Student: The target is a putative Se/S carrier protein-like domain-containing protein from Eubacteriales, possibly just one domain of it. The binder is an antibody Fv.

Target: MTQHYLALSSITYAYKAKSYLFQRGIESNVVKTPKKLSSSGGCGYSLKVSEDPDYVANLLRSSGFEVVSIL

Starting binder: VH: EVKLEESGGGLVQPGGSMKLSCVASGFTSSFYPINWVRQSPEKGLEWVAEIIIEGDIVVTYYAESVKGRFTISSDKSKRSVYLQMNNLRAEDTGIYFCSLGLRYAGYWGQGTLVTVSS VL: QAVVTQESALTTSPGETVTLTCRSSTGAITEGNVVNWVQEKPDHLFTGLIGGNGRRFPGVPARFSGSLIGDKAALTITGAQTDDEAIYFCALQVGWYTVFGGGTKLTVL

The predicted pose of the binder on its target:
Amino acid sequence: MTQHYLALSSITYAYKAKSYLFQRGIESNVVKTPKKLSSSGGCGYSLKVSEDPDYVANLLRSSGFEVVSIL
Amino acid sequence: EVKLEESGGGLVQPGGSMKLSCVASGFTSSFYPINWVRQSPEKGLEWVAEIIIEGDIVVTYYAESVKGRFTISSDKSKRSVYLQMNNLRAEDTGIYFCSLGLRYAGYWGQGTLVTVSS
Amino acid sequence: QAVVTQESALTTSPGETVTLTCRSSTGAITEGNVVNWVQEKPDHLFTGLIGGNGRRFPGVPARFSGSLIGDKAALTITGAQTDDEAIYFCALQVGWYTVFGGGTKLTVL
């Protein structure tokens, strides 16, 4: 299953975003951003998701989360 | 059966300190947010703080009105969440509840009254 | 900073359908938002009704449902009962903050 990484502005936001996605039935994990992907900003932590990353990013942004980039 | 029980409220003078406890049991999730919410006649319901616990990871969040004065913590072995309240003000007066934010559990404790008055 | 607004009071009768609304100052409430509905009965007895996924919590009667109506979140009670007389709060999650509405006092006469 393809894994996608969404960079967030801080680790505290990452866990809040995980809680938000959990409440919506979307599985995610807070992980250290893979080194190959880490040059784009954010806090060095990402949400790892299997769902469509554009869909998840739009969902998060609509609830007030800052998604820094899709990696 | 999910159960939340608050304790530790009472009367305190402005500038004082108080520690609230929330004992949470009857659930098996390794990922659980616990919130403190307070109710007053003047402001209604007001979110205060959240602790998210997943295994050994603990992350905390605070309302601006309490940041720097309140600290939320946990003791996993006692199934307890605490709210340490310092430099209390009259506007902190209210009934304090803990609540579980799991997606299929809308459980609230009975509340504990905090009165900040000279 | 978000402000969440609810009707201050509504009156209905047993058997009627009543809808309570919840509006955000920051824009439309959409499917992407987390909205919870909570019931308060005397003395400060809080019970969750509708969770962030829009579903009833276990044990909540089927007459309660959550939805979106236009730009607002809504709680509908289909076939109101006298024991539904209570105060109803919505809670909106904005980023890492939770913002409560002022509550709607529902009277069932």

Where is the site?

Tutor: Mainly on the helix spanning T12 to R24, with a second patch from N58 to F65. H: and L: mark the binder's heavy and light chains, each numbered sequentially; target residues have no prefix. All structures and effects here are predicted, with no binding measured. The parent sequence means the best design so far.

Student: H:F31 rests on K18, S19 and F22, H:I52 on Y15, and L:N33 grazes the target. With H:F31→Y, H:I52→F and L:N33→E, is binding tighter or looser?

Tutor: Much looser, by prediction. The variant has no reliable pose, so contacts cannot explain why.

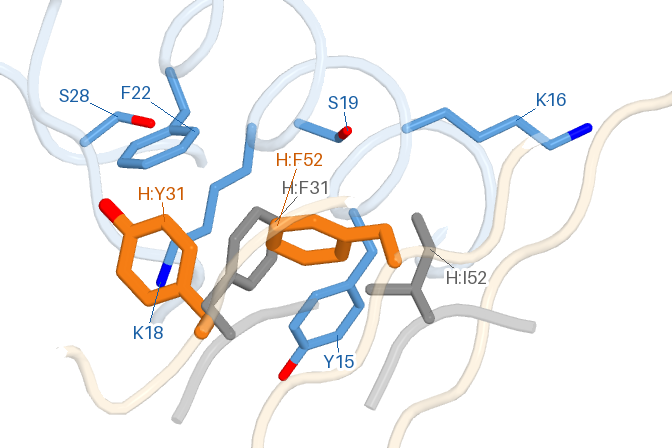
H:F31→Y and H:I52→F near target Y15, K18, S19 and F22, with old side chains gray, new ones orange and target residues blue. Throughout, dashed lines are the polar contacts of just the one model drawn; the text follows the consensus of the predictions, so the two can differ.

Student: H:L102 brushes F22, and the L:G32 backbone hydrogen-bonds to Y20 and S63. How do H:I52→T, H:L102→I and L:G32→I alter the interaction?

Tutor: It is predicted to be greatly diminished. Placement is again uncertain, and no single swap can be blamed.

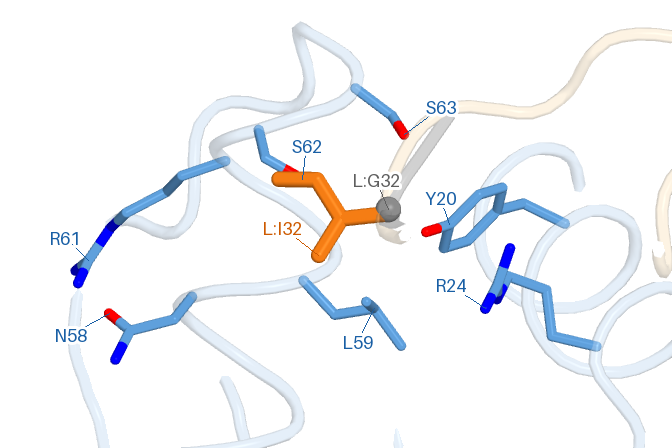
L:G32→I, overlaid on the earlier pose, near target Y20, L59 and S63.

Student: The L:E31 backbone bonds to R24, and L:W96 lies against Y13 and K16. Is binding impaired by H:I52→V, L:E31→D and L:W96→V?

Tutor: Yes, in the model, with no dependable pose. All three side chains shrink, so lost reach is a possible cause.

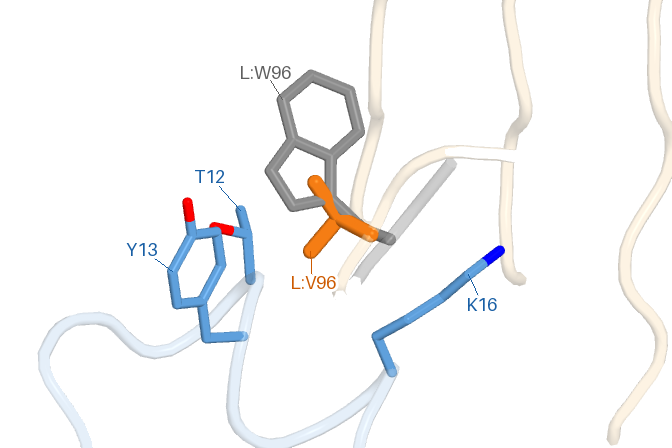
L:W96→V beside target T12, Y13 and K16.

Student: L:N53 and L:G95 make backbone hydrogen bonds to Q23 and S63, respectively; L:Q93 touches K16 and bonds to Q23. I need at least the parent's affinity. Do L:N53→E, L:Q93→I and L:G95→D clear that bar?

Tutor: No, the prediction falls short, and the pose is unresolved. Isoleucine cannot offer glutamine's side-chain hydrogen bond, but that is only one suspect.

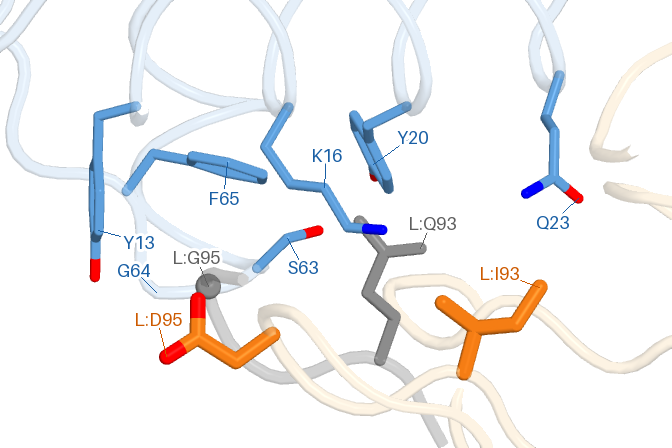
L:G95→D and L:Q93→I near target K16, Q23, S63 and F65.

Student: H:R103, like H:F31, leans on F22. Do H:F31→Q and H:R103→F gain or lose affinity?

Tutor: Neither; predicted affinity is about conserved. H:Q31 makes no lasting contact, and the L:G32 bond to S63 and L:W96 contact with K16 go. H:F103 and H:Y104 now meet Q23, perhaps compensating. The parent stays.

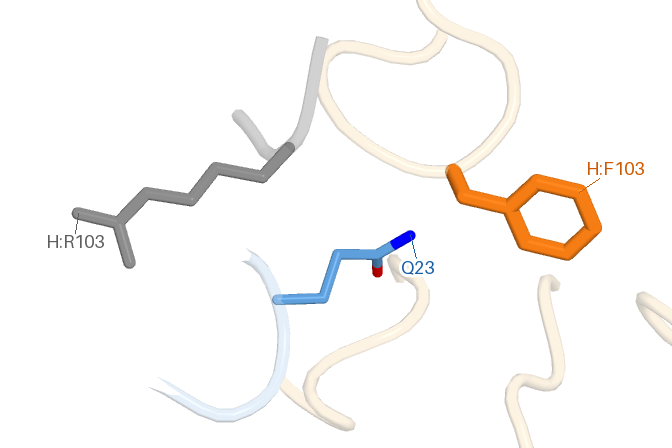
H:R103→F beside target Q23, with the old binder overlaid on the new pose.

Student: H:V59 sits against Y15. Is a variant with H:F31→W and H:V59→F tighter or looser?

Tutor: Far looser in the prediction, without a trustworthy pose. Two enlarged side chains might crowd the helix.

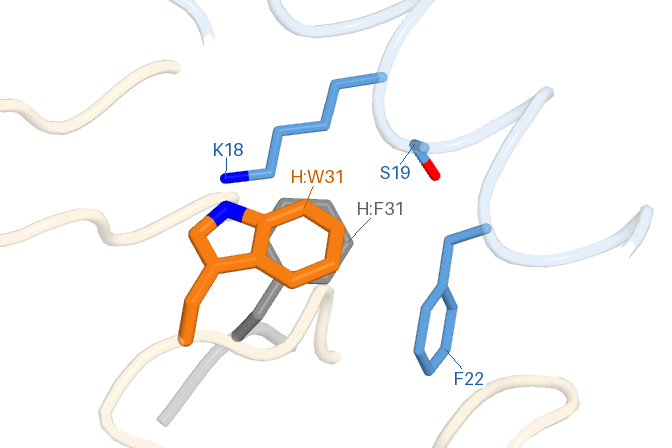
H:F31→W near target K18, S19 and F22.

Student: Back to H:R103 on F22, and the backbone bonds from L:E31 and L:G32. What do H:R103→G, L:E31→Q and L:G32→K do?

Tutor: They leave the modelled strength roughly unaltered, so the parent stays. Those bonds survive, as they need no particular side chain. L:K32 reaches L59 and H:E54 engages Y15, possibly offsetting the loss of F22 packing by H:103 and H:F31.

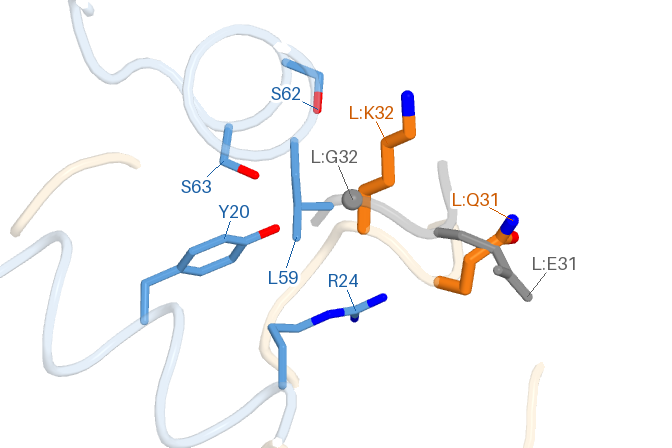
L:G32→K and L:E31→Q near target Y20, R24, L59 and S63.

Student: H:I52 contacts Y15, while L:N33 skims Y20, R24, S62 and S63. Do H:I52→F and L:N33→I impair binding?

Tutor: Yes, they are predicted to. No clear pose emerges to show why.

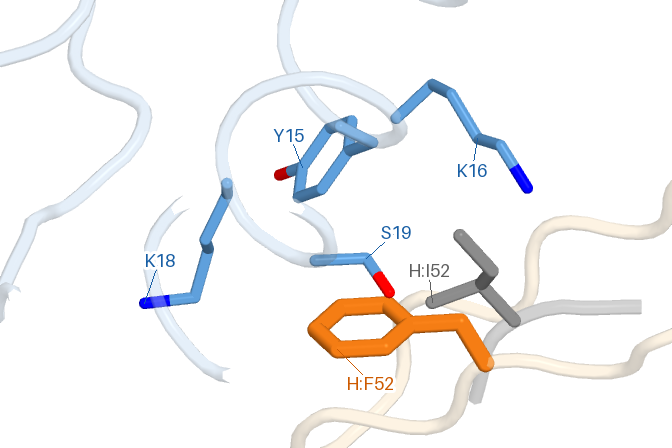
H:I52→F near target Y15, K16, K18 and S19.

Student: Take L:N53→T and L:G95→L, at the positions whose backbones bond to Q23 and S63. Does this variant at least match the parent?

Tutor: Yes, and far surpasses it in predicted binding, so both swaps enter the parent sequence. Both backbone bonds go, as does the one from L:G32 to S63. However, L:L95 packs against F65, L:N36 bonds to Q23, and H:E54 touches and bonds to Y15. Leucine covering an aromatic ring is a plausible gain, though neither swap appears alone.

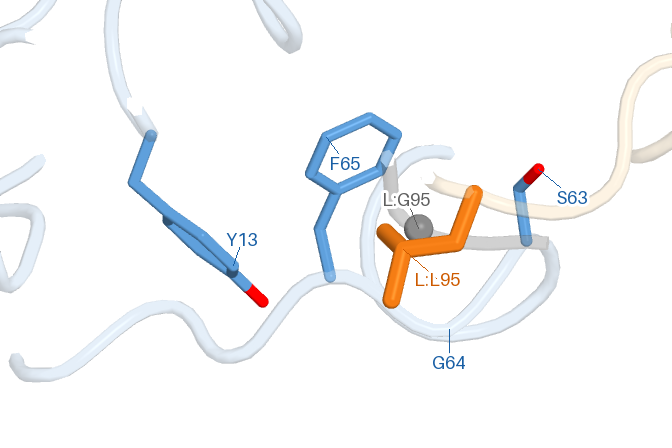
L:G95→L near target Y13, S63, G64 and F65.

Student: H:S29 and H:V58 have no stable target contact, and H:P33 just grazes S19. Is affinity gained or lost with H:S29→F, H:P33→I and H:V58→G?

Tutor: Predicted affinity rises, and all three are carried forward. The new residues engage the target no more than the old. Elsewhere H:L102 meets S19 and L:L95 meets G64, while L:N36 lets go of Q23. The effect may be indirect, through loop shape.

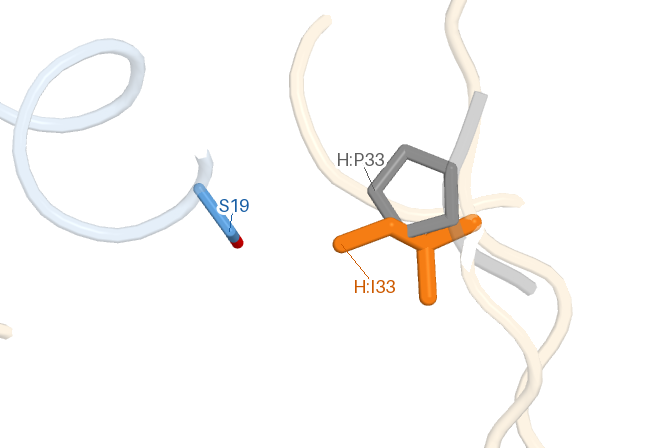
H:P33→I beside target S19.

Student: L:V34 nestles against Y20 and Q23, and H:I52 is still on Y15. Tighter or looser with H:I52→V and L:V34→A?

Tutor: Looser, as computed. H:V52 only brushes Y15 and S19, and L:A34 only Q23 and R24. Both seem too short to pack well, and a new L:N33 backbone bond to R24 does not make up for it.

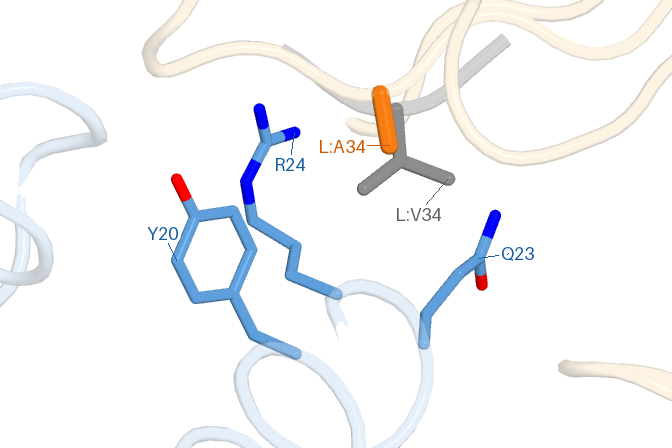
L:V34→A near target Y20, Q23 and R24.

Student: H:F31 now covers Y15, K18 and F22, and L:L95 covers G64 and F65. How do H:F31→M, H:I52→F and L:L95→S change the interaction?

Tutor: It is sharply diminished in the model. H:M31 keeps only F22, H:F52 moves from Y15 to K18, S19 and F22, and L:S95 leaves F65. H:E50 loses its salt bridge to K16, and H:E54 its hold on Y15. New contacts around F22 to G25 suggest the binder shifts, giving up its anchors.

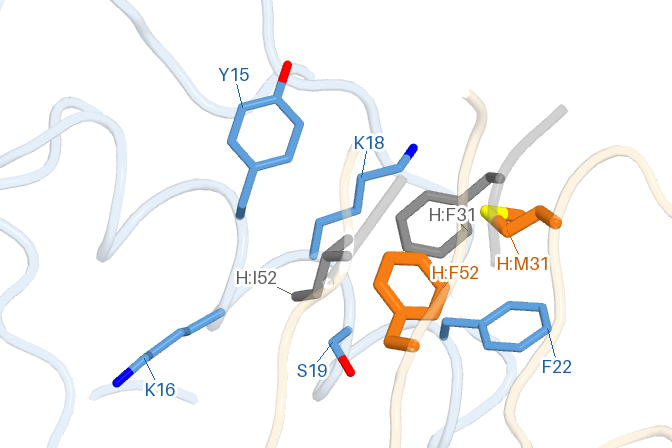
H:F31→M and H:I52→F near target Y15, K16, K18 and F22.

Student: L:G32 bonds to Y20 through its backbone, L:V34 contacts Y20 and Q23, and L:G52 skims Q23. Is binding impaired by L:G32→Y, L:V34→L and L:G52→A?

Tutor: Not at all; it is predicted to be enhanced, and all three join the parent sequence. L:Y32 keeps the bond and lays its ring against L59, S62 and S63. L:L34 and L:A52 retain their predecessors' contacts, and H:R103 gains a bond to the F22 backbone. The extra covered surface probably helps, but credit belongs to the set.

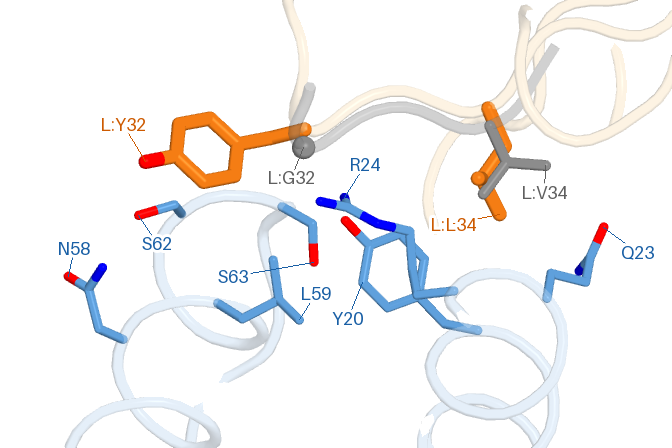
L:G32→Y and L:V34→L near target Y20, Q23, L59, S62 and S63.

Student: H:F31 spans Y15, K18, S19 and F22, and L:L34 lies on Y20 and Q23. Do H:F31→T and L:L34→F hold the parent's level?

Tutor: No, the prediction falls far short, with no settled pose. Threonine may cover too little, or phenylalanine may be too bulky beside Y20.

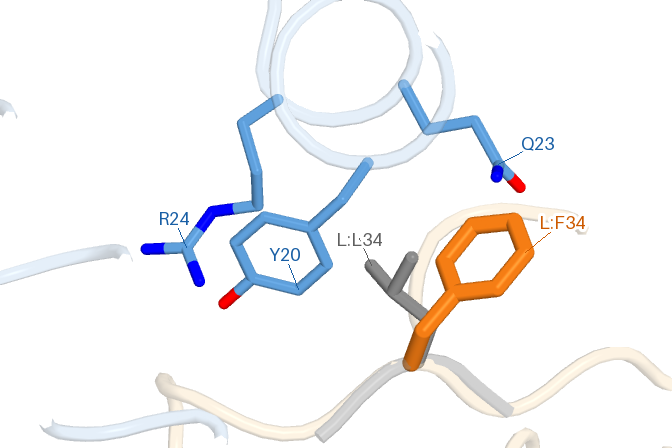
L:L34→F, overlaid on the earlier pose, near target Y20, Q23 and R24.

Student: H:E50 forms a salt bridge with K16, near H:I52 on Y15. Do H:E50→W and H:I52→Y gain or lose affinity?

Tutor: They lose a great deal of predicted affinity. H:W50 touches K16 but cannot pair with its charge. H:Y52 keeps Y15 and bonds to K18, yet H:F31 loses Y15 and S19, and H:E54 its bond to Y15. The lost salt bridge and displaced neighbours are likely causes.

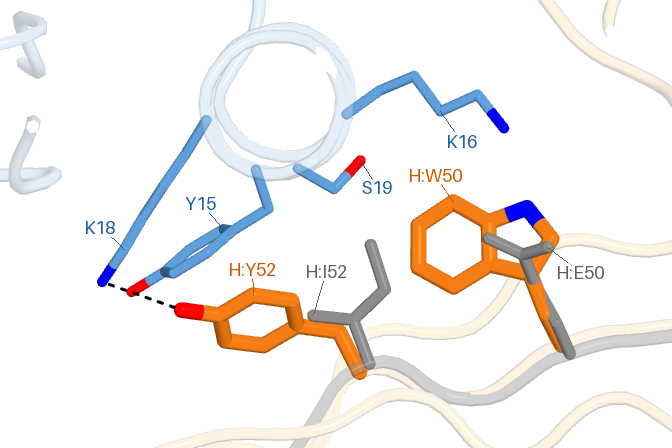
H:I52→Y and H:E50→W near target Y15, K16, K18 and S19.

Student: H:F31, H:E50 and L:W96 all contact the main helix, the last at Y13 and K16. Tighter or looser with H:F31→L, H:E50→D and L:W96→F?

Tutor: Looser, the model says. H:D50 keeps the salt bridge, L:F96 keeps both partners, and H:I52 adds K16. H:L31 holds K18 and F22 but misses Y15 and S19, so reduced coverage may be the cost.

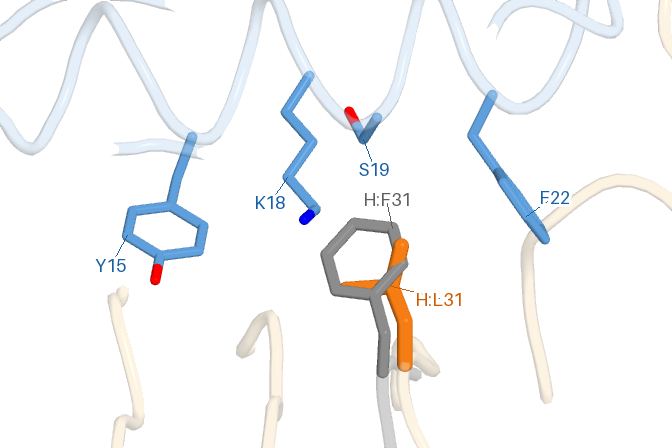
H:F31→L near target Y15, K18, S19 and F22.

Student: H:R103 and H:Y104 both lean on F22, and the arginine bonds to its backbone. What do H:F31→L, H:R103→S and H:Y104→R do to the interaction?

Tutor: It is predicted to be diminished. H:L31 again misses Y15 and S19. H:R104 stays on F22, but H:S103 drops the bond and touches Q23 instead, while H:L102 loses S19, F22 and Q23. The packing around F22 appears to loosen.

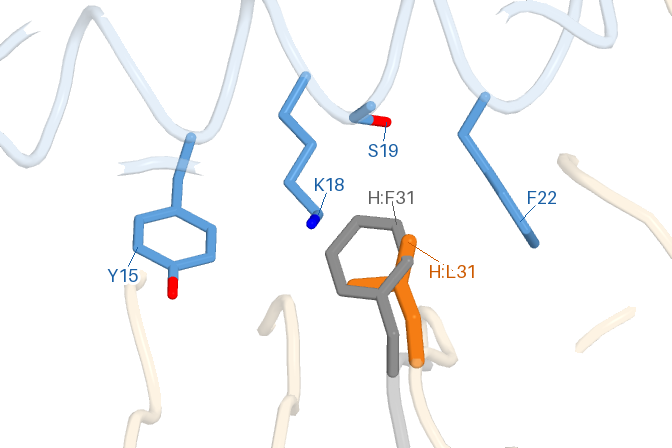
H:F31→L beside target Y15, K18, S19 and F22.

Student: Which design is best overall?

Tutor: The one carrying H:S29→F, H:P33→I, H:V58→G, L:G32→Y, L:V34→L, L:G52→A, L:N53→T and L:G95→L. Its predicted binding is far better than the start's, with a confidently modelled interface.

Final binder: VH: EVKLEESGGGLVQPGGSMKLSCVASGFTFSFYIINWVRQSPEKGLEWVAEIIIEGDIGVTYYAESVKGRFTISSDKSKRSVYLQMNNLRAEDTGIYFCSLGLRYAGYWGQGTLVTVSS VL: QAVVTQESALTTSPGETVTLTCRSSTGAITEYNLVNWVQEKPDHLFTGLIGATGRRFPGVPARFSGSLIGDKAALTITGAQTDDEAIYFCALQVLWYTVFGGGTKLTVL

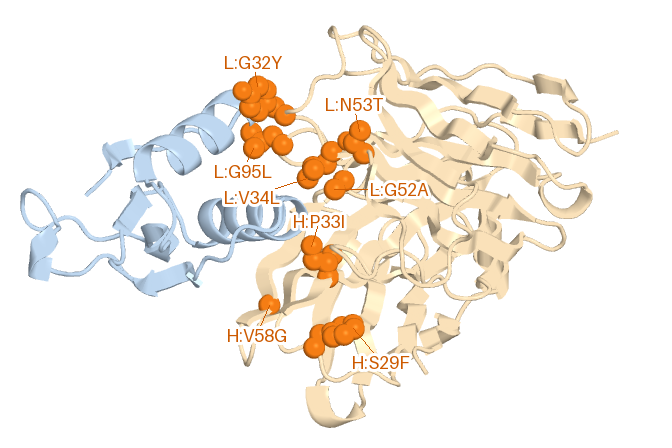
The final complex, target pale blue and binder pale orange, with side chains that differ from the start as orange spheres.

Student: So what does this target want from a binder?

Tutor: The predictions favor hydrophobic cover along the main helix, with acids meeting its lysines: H:E50 at K16 and H:E54 at K18. H:I52, H:I57 and H:V59 surround Y15, the H:F31 ring stretches from Y15 to F22, and H:L102, H:R103 and H:Y104 gather around F22. H:Y61 and L:W96 hold T12, Y13 and K16. The light chain does best with leucine at L:95 against F65, tyrosine at L:32 over L59, S62 and S63, and a mid-sized aliphatic residue at L:34 against Y20.

They disfavor replacing H:I52, whether with something smaller or aromatic, and losing the charge at H:50. Alanine or phenylalanine at L:34 and small polar residues at L:95 also appear only in poorer variants, and no replacement of H:F31 comes with a gain. Since swaps always come in groups, each single-position preference remains an inference.